# A nanobody on the helices of a ComFB family protein

Let's begin with the surface the binder covers. It is a mostly helical patch, where acidic and amide side chains sit among a few leucines and isoleucines. It belongs to our target, a late competence development protein of the ComFB family, from Alteromonadaceae.

Here is the target sequence, which may be just one domain: MGISEQIHNFNEFLVAEQLRDLRQLDELNDEQKLDLYCIVLNRLPARYVRHDVDALSSLSDEQRQHLQENIAIEINDALDFLLQDRRKETRDS

And here is the starting binder, a 114-residue nanobody: QVQLVESGGGLVQAGGSLRLSCAASGSDTSRFLMGWYRQAPGKQRELVAAITGAGGTLYADSVKGRFTLSRDNAKNTVYLQMNSLKPEDTAVYYCNVLSYRVYWGQGTQVTVSS

Predicted structure:
Amino acid sequence: MGISEQIHNFNEFLVAEQLRDLRQLDELNDEQKLDLYCIVLNRLPARYVRHDVDALSSLSDEQRQHLQENIAIEINDALDFLLQDRRKETRDS
Amino acid sequence: QVQLVESGGGLVQAGGSLRLSCAASGSDTSRFLMGWYRQAPGKQRELVAAITGAGGTLYADSVKGRFTLSRDNAKNTVYLQMNSLKPEDTAVYYCNVLSYRVYWGQGTQVTVSS
Repeated sequence: MGISEQIHNFNEFLVAEQLRDLRQLDELNDEQKLDLYCIVLNRLPARYVRHDVDALSSLSDEQRQHLQENIAIEINDALDFLLQDRRKETRDS
Repeated sequence: QVQLVESGGGLVQAGGSLRLSCAASGSDTSRFLMGWYRQAPGKQRELVAAITGAGGTLYADSVKGRFTLSRDNAKNTVYLQMNSLKPEDTAVYYCNVLSYRVYWGQGTQVTVSS
């Protein structure tokens, strides 16, 4: 087993949690949601951990809110890109 | 903590115009997606229009060409200009902002008489 199979980017958990809670984004189709997820993760500083629950429990409430606010900014910037993204225009073939 | 206050609703004759305002307070919303949704009695809430932080807009097909969404970030406010109003536009109109959670206003009634 390689080391990469035993660690993962903690941001994947936080981003997925926030996107699930943003049900008003149901106006996006599944491909757009996946594109959103990728764009957001690529814009966040990587945070590799072995255990999401342990990493989460080590944050103060203030640190957690700060991370959530930064993730929200990146989600909104990604929505900006996707809603003006010409790739969306070319996928209807 | 974001608070949204809608204004500008009312009764108008078909073919008329209204301008809705949504003023945000509590924090700067200029970087966040803001939108207008509407809900008629007995129907599901539907998107009317949304505007991104960079000014990109999305409109429901039923309102394209008639409604225009804009934002004034200095006033932390978005505006929905509604022209050529039809009776089927009658609904409660809600503003929202997509932050780390979704914040909603209390809504403003728009009634279009034939």

Residues are numbered straight along each chain, with no antibody numbering scheme. Every structure and outcome I describe comes from a prediction, and none from an experiment.

At the outset, the binder's CDR1 and CDR2 loops meet the target between I73 and D80. Its CDR3 loop reaches target L22, Q68, E69 and N76, and its framework rests on target E27. A script picks the swaps, always in the binder, and each step is compared with the baseline, the best design so far.

## CDR1 and CDR2 at the target's aspartates

Step one pairs R31G with T52K. The binder's R31 forms a salt bridge with target D77, while T52 sits against target D80 and hydrogen-bonds to it. According to the prediction, these swaps make the binder worse at holding the target. No reliable pose emerges. Glycine cannot form that salt bridge, and lysine may be too long for the threonine's place, but either could be responsible.

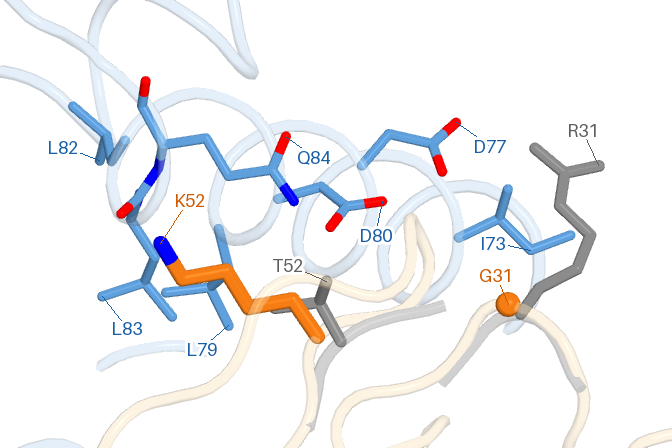
R31G and T52K laid onto the earlier pose near target D77 and D80, with old side chains gray, new ones orange and target residues blue. Here and below, any dashes link polar atoms that lie close in one sampled model; the text follows the consensus of the predictions, so the two can differ.

Step two is G53L, at a CDR2 glycine that only grazes target D80. The predicted effect is a probable impairment. The variant's placement is uncertain, so I can only suggest that the loop needs glycine's small size or backbone freedom.

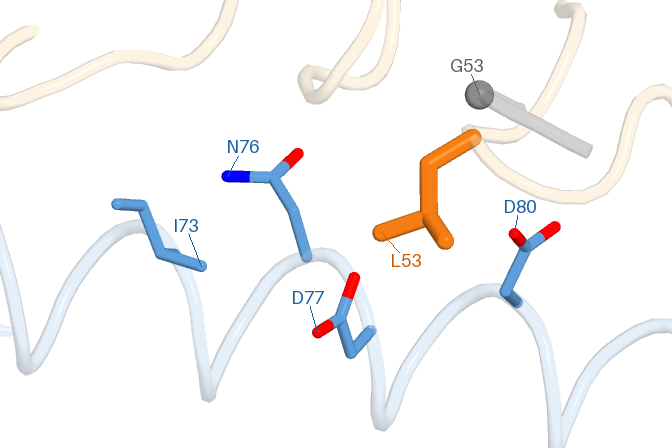
G53L laid onto the earlier pose, near target N76 and D80.

Next come A54L and G56M. The binder's A54 rests on target D80 and hydrogen-bonds to it through the backbone; G56 hardly reaches that aspartate. In this variant, predicted recognition of the target about equals the baseline's. Without a trustworthy pose, we cannot say what the larger side chains touch, and we keep the starting design.

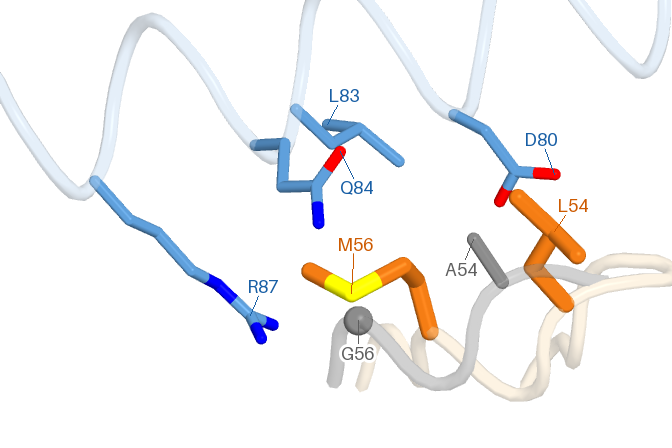
A54L and G56M with target D80, L83, Q84 and R87.

Step four is T52Y alone, replacing the threonine that hydrogen-bonds to target D80. Relative to the baseline, it is predicted to make a poorer binder. Again the pose is unresolved. Since the lysine variant also fell short, I infer that this site suits a compact side chain, with its hydroxyl close to the backbone.

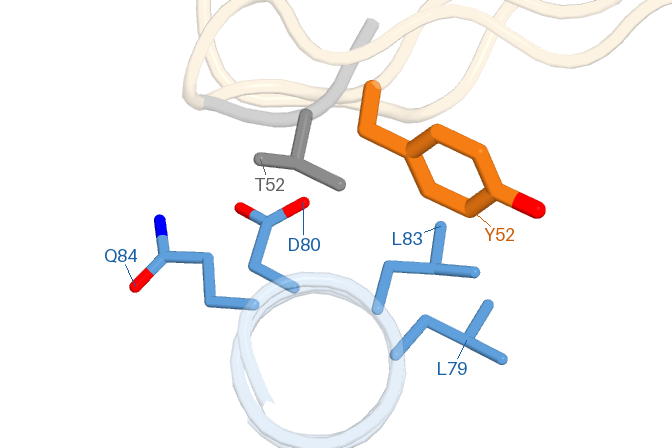
T52Y with target L79, D80, L83 and Q84.

## The loops around target N76

Step five combines F32P and L98F. In CDR1, F32 lies on target I73 and N76. In CDR3, L98 leans on target L22 and makes a backbone hydrogen bond to N76. The pair has essentially no effect on predicted binding, so neither swap is kept. With no dependable pose, we cannot tell whether both are harmless or one offsets the other.

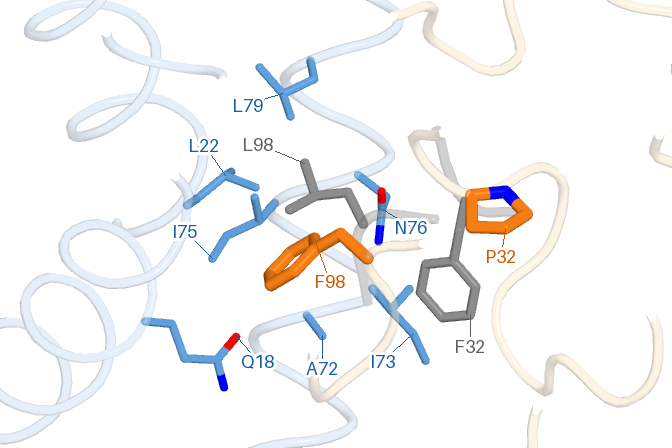
F32P and L98F with target L22, I73, I75 and N76.

Step six brings G56F and N96W, at positions that just brush target D80 and Q24, respectively. Once they are made, the binder is expected to grip the target more tightly, and this becomes our baseline.

F56 now lies across target D80, L83 and Q84, whereas W96 only skims target L22. The whole binder shifts, too. Its L47 and L58 reach target L25, its K64 forms a salt bridge with target E27, and its L33 loses a backbone hydrogen bond to target N76. A ring covering an exposed leucine is an appealing explanation, but two swaps and a changed pose leave the credit open.

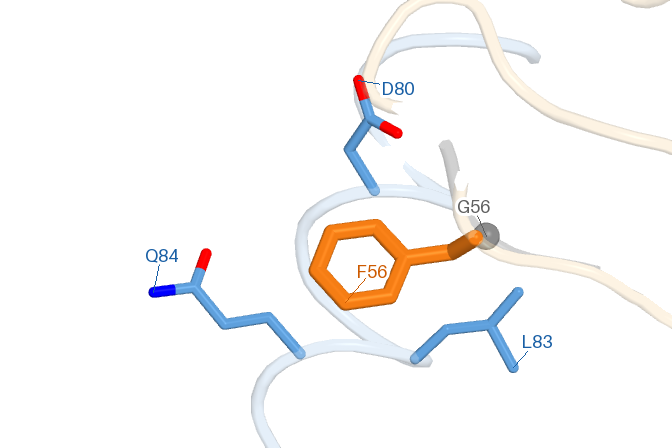
G56F with target D80, L83 and Q84, the old binder laid onto the new pose.

Now take R31A with F32P. In this baseline, R31 touches target I73, bonds through its backbone to N76, and makes the salt bridge with D77. F32 covers target A72 and I73. The prediction says the pair makes the binder far worse at holding the target, and it offers no credible pose. Both variants lacking the arginine have fared badly, which points toward the salt bridge. Still, neither isolates it, and proline may distort the loop in this setting.

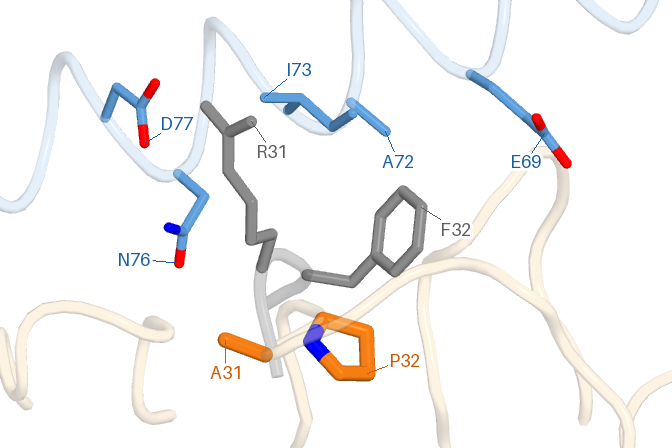
R31A and F32P laid onto the earlier pose, near target A72, I73, N76 and D77.

Step eight is F56L with L98F. F56 spans target D80, L83 and Q84, and L98 now rests on target I75. The computed verdict is a probable wash, and the baseline stands.

L56 contacts target L83, Q84 and R87. F98 reaches target Q18, L22 and I75, with a backbone hydrogen bond to N76. The pose moves, and the binder's L33 regains its bond to target N76 while R31 loses its own. Perhaps either hydrophobic residue serves at both sites, or perhaps gains and losses cancel.

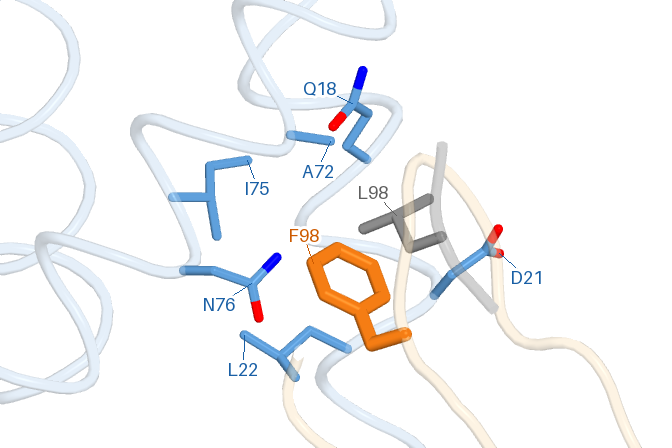
L98F with target Q18, L22, I75 and N76.

Step nine is G53P, at a glycine whose backbone now hydrogen-bonds to target N76. Predicted recognition in this variant is poorer than in the baseline. P53 presses on target D80, the bond to N76 is gone, and the pose shifts, costing the binder's R31 its bond to N76 as well. Proline has no backbone NH and stiffens a loop. Taken with the leucine result, this suggests the position needs glycine's compactness or flexibility.

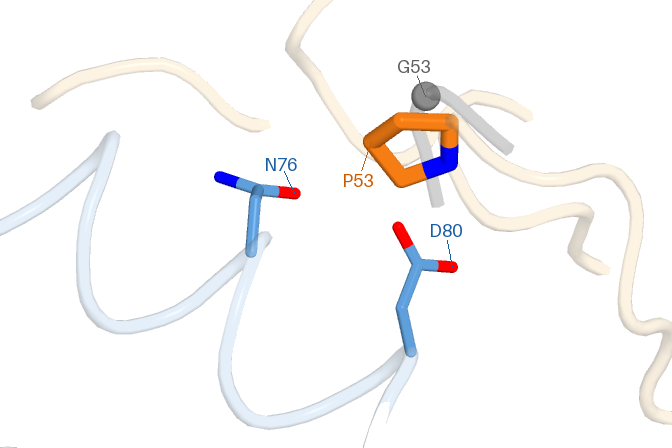
G53P with target N76 and D80.

## CDR2, from target E27 to D80

Step ten is Y59G, at a tyrosine in only glancing contact with target L25 and E27. Relative to the baseline, it makes a better predicted binder, so we carry it forward. G59 scarcely touches target E27, and no new contact explains the gain. Removing the ring might let the neighbouring strand settle, but that is conjecture.

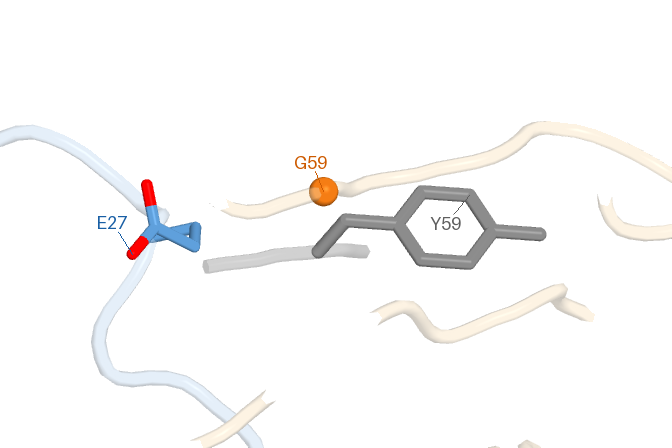
Y59G with target E27.

Step eleven joins A54E to V102I. A54 lies against target D80 with its backbone hydrogen bond, and V102, in CDR3, touches target Q24. Together the swaps greatly weaken predicted binding, and the pose becomes uncertain. A glutamate beside an aspartate suggests charge repulsion, though the bulkier isoleucine could also contribute.

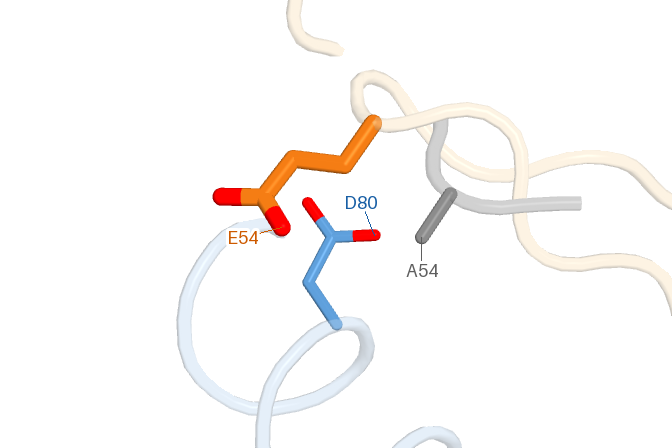
A54E with target D80.

Then we have L58V, shortening a binder leucine that rests on target L28. Once it is made, the binder is expected to grip the target more loosely. V58 contacts target E27 instead. Valine is shorter and branches closer to the backbone, so it probably cannot reach the same hydrophobic surface.

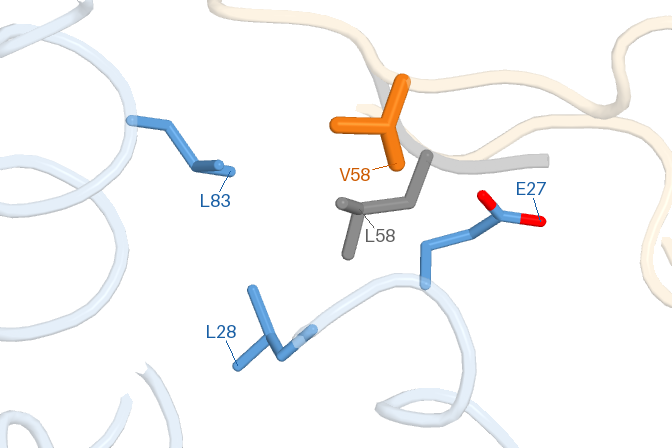
L58V with target E27, L28 and L83.

Step thirteen is D28N with A54K. The binder's D28, in CDR1, has no lasting contact with the target, while A54 still sits on target D80 and bonds to it. By the prediction, these swaps make the binder better at holding the target, and both enter the baseline.

N28 stays clear of the target, and the binder's Y37 loses touch with target Q24. K54 lies against target D80, though no salt bridge appears. Each swap makes the binder's charge more positive, which plausibly suits this acidic surface, so either may be helping.

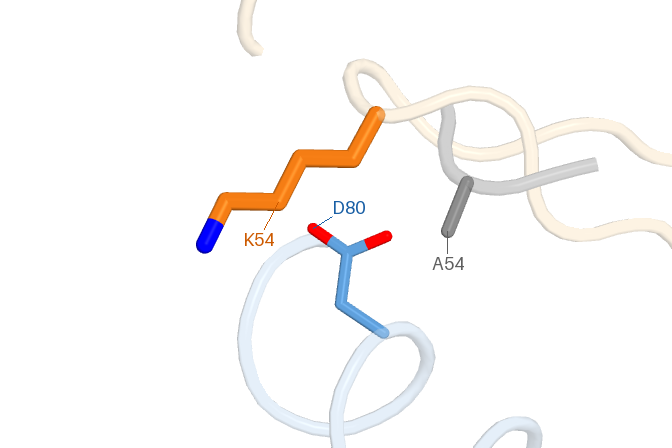
A54K with target D80.

Step fourteen pairs T29I with K54A. The binder's T29 makes no consistent target contact, and K54 rests on target D80. The forecast is a probable impairment. I29 finds no steady partner, and A54 still touches D80, so the contacts say little. Across the variants at 54, lysine accompanies a gain, leucine no change and glutamate a large loss. That fits a preference for positive charge, although a second swap was present every time.

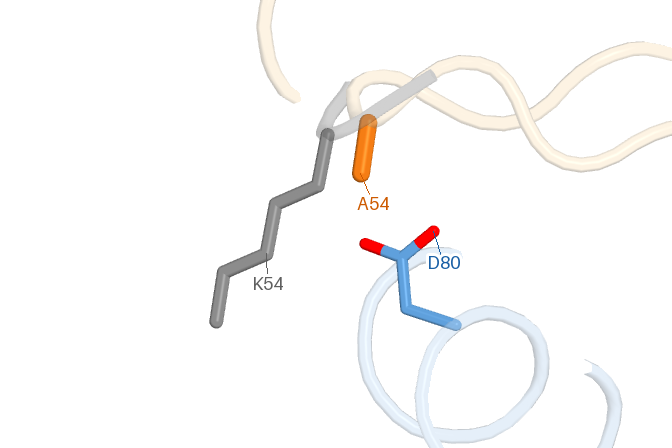
K54A with target D80.

Step fifteen applies L58V to the present baseline, where L58 touches target E27 and L83. Predicted recognition in the variant is poorer than the baseline's. V58 keeps L83 but loses E27, while the binder's Y37 recovers its contact with target Q24. The same lone swap has now lost in two backgrounds, which argues that leucine's reach matters.

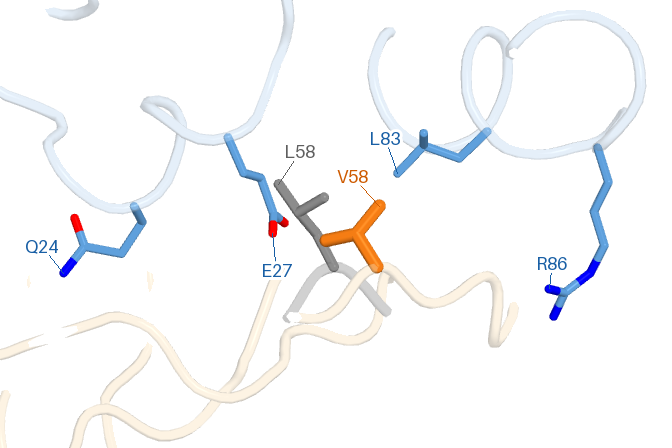
L58V with target Q24, E27 and L83.

## The face between target Q24 and N76

Step sixteen combines F32Q and W96N. F32 lies on target A72 and I73, and W96 barely meets target Q24. Relative to the baseline, the pair is predicted to make a better binder, and we adopt it.

Q32 only grazes target N76, and N96 only grazes Q24. The new contacts are elsewhere: the binder's Y37 hydrogen-bonds to target Q24, A50 settles against that glutamine, and L98 reaches target A72. Shedding aromatic bulk may let the surfaces fit more closely, though we cannot assign that to one swap. It also hints that the tryptophan was dispensable in step six.

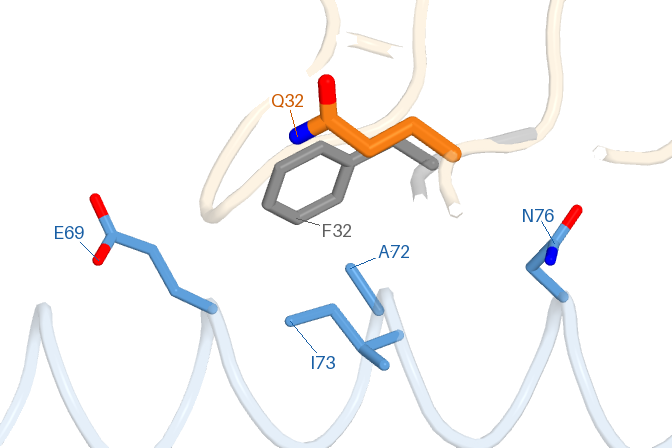
F32Q with target A72, I73 and N76.

Step seventeen is A50V with G53Y, both in CDR2. A50 sits against target Q24, and the backbone of G53 bonds to target N76. The pair sharply weakens predicted binding and is set aside.

Y53 retains the backbone bond, but V50 contacts target L25 instead of Q24. The binder's L33 and Y37 both lose target Q24, and Y37 loses target R23 too. Valine may crowd that glutamine out. Equally, every variant without glycine at 53 has done worse, so the tyrosine may share the blame.

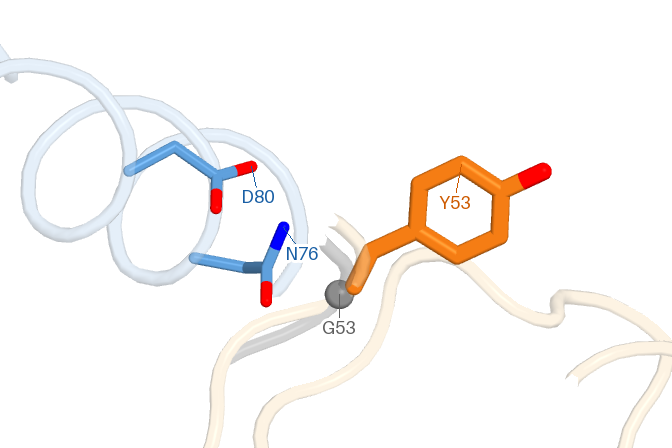
G53Y with target N76 and D80.

## What this target wants

The best design overall comes from step sixteen. It carries D28N, F32Q, A54K, G56F and Y59G, with asparagine restored at 96. It is predicted to bind far better than the starting nanobody, although its modelled interface is only moderately certain.

Here is its sequence: QVQLVESGGGLVQAGGSLRLSCAASGSNTSRQLMGWYRQAPGKQRELVAAITGKGFTLGADSVKGRFTLSRDNAKNTVYLQMNSLKPEDTAVYYCNVLSYRVYWGQGTQVTVSS

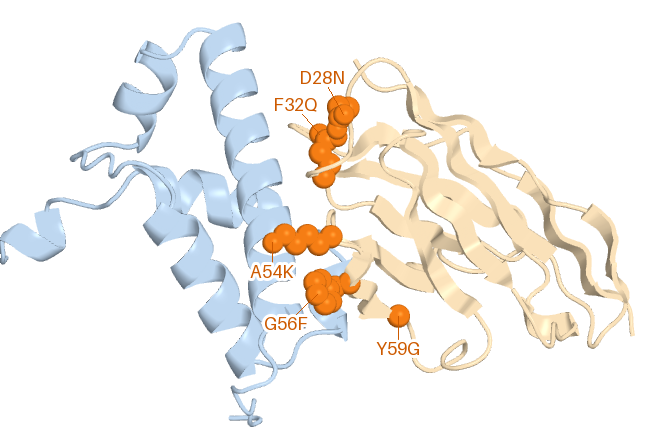
The final complex, with the target pale blue, the binder pale orange and side chains that differ from the start as orange spheres.

Along the target's acidic helix, the predictions favor an arginine at binder position 31 to pair with target D77, a threonine at 52 to hydrogen-bond to target D80, and a glycine at 53 whose backbone meets target N76. More tentatively, they favor a lysine at 54 beside D80.

They also favor hydrophobic cover for target L83, from phenylalanine or perhaps leucine at binder position 56, and from leucine at 58, which also reaches target E27 and L28. In CDR3, L98 covers target L22, A72 and I75, while the untested Y100 lies along target Q65, Q68 and E69.

Around target Q24, the model favors a close fit from the binder's L33, Y37, L47 and A50. Glycine does better than tyrosine at binder position 59, and the polar pairing of Q32 and N96 does better than two aromatics.

What the predictions advise against is bulk at binder position 52, replacing the glycine at 53, and shortening the leucine at 58. On the weaker evidence of paired swaps, they also discourage removing the arginine at 31, enlarging the alanine at 50, and putting a negative charge at 54, right beside the target's D80.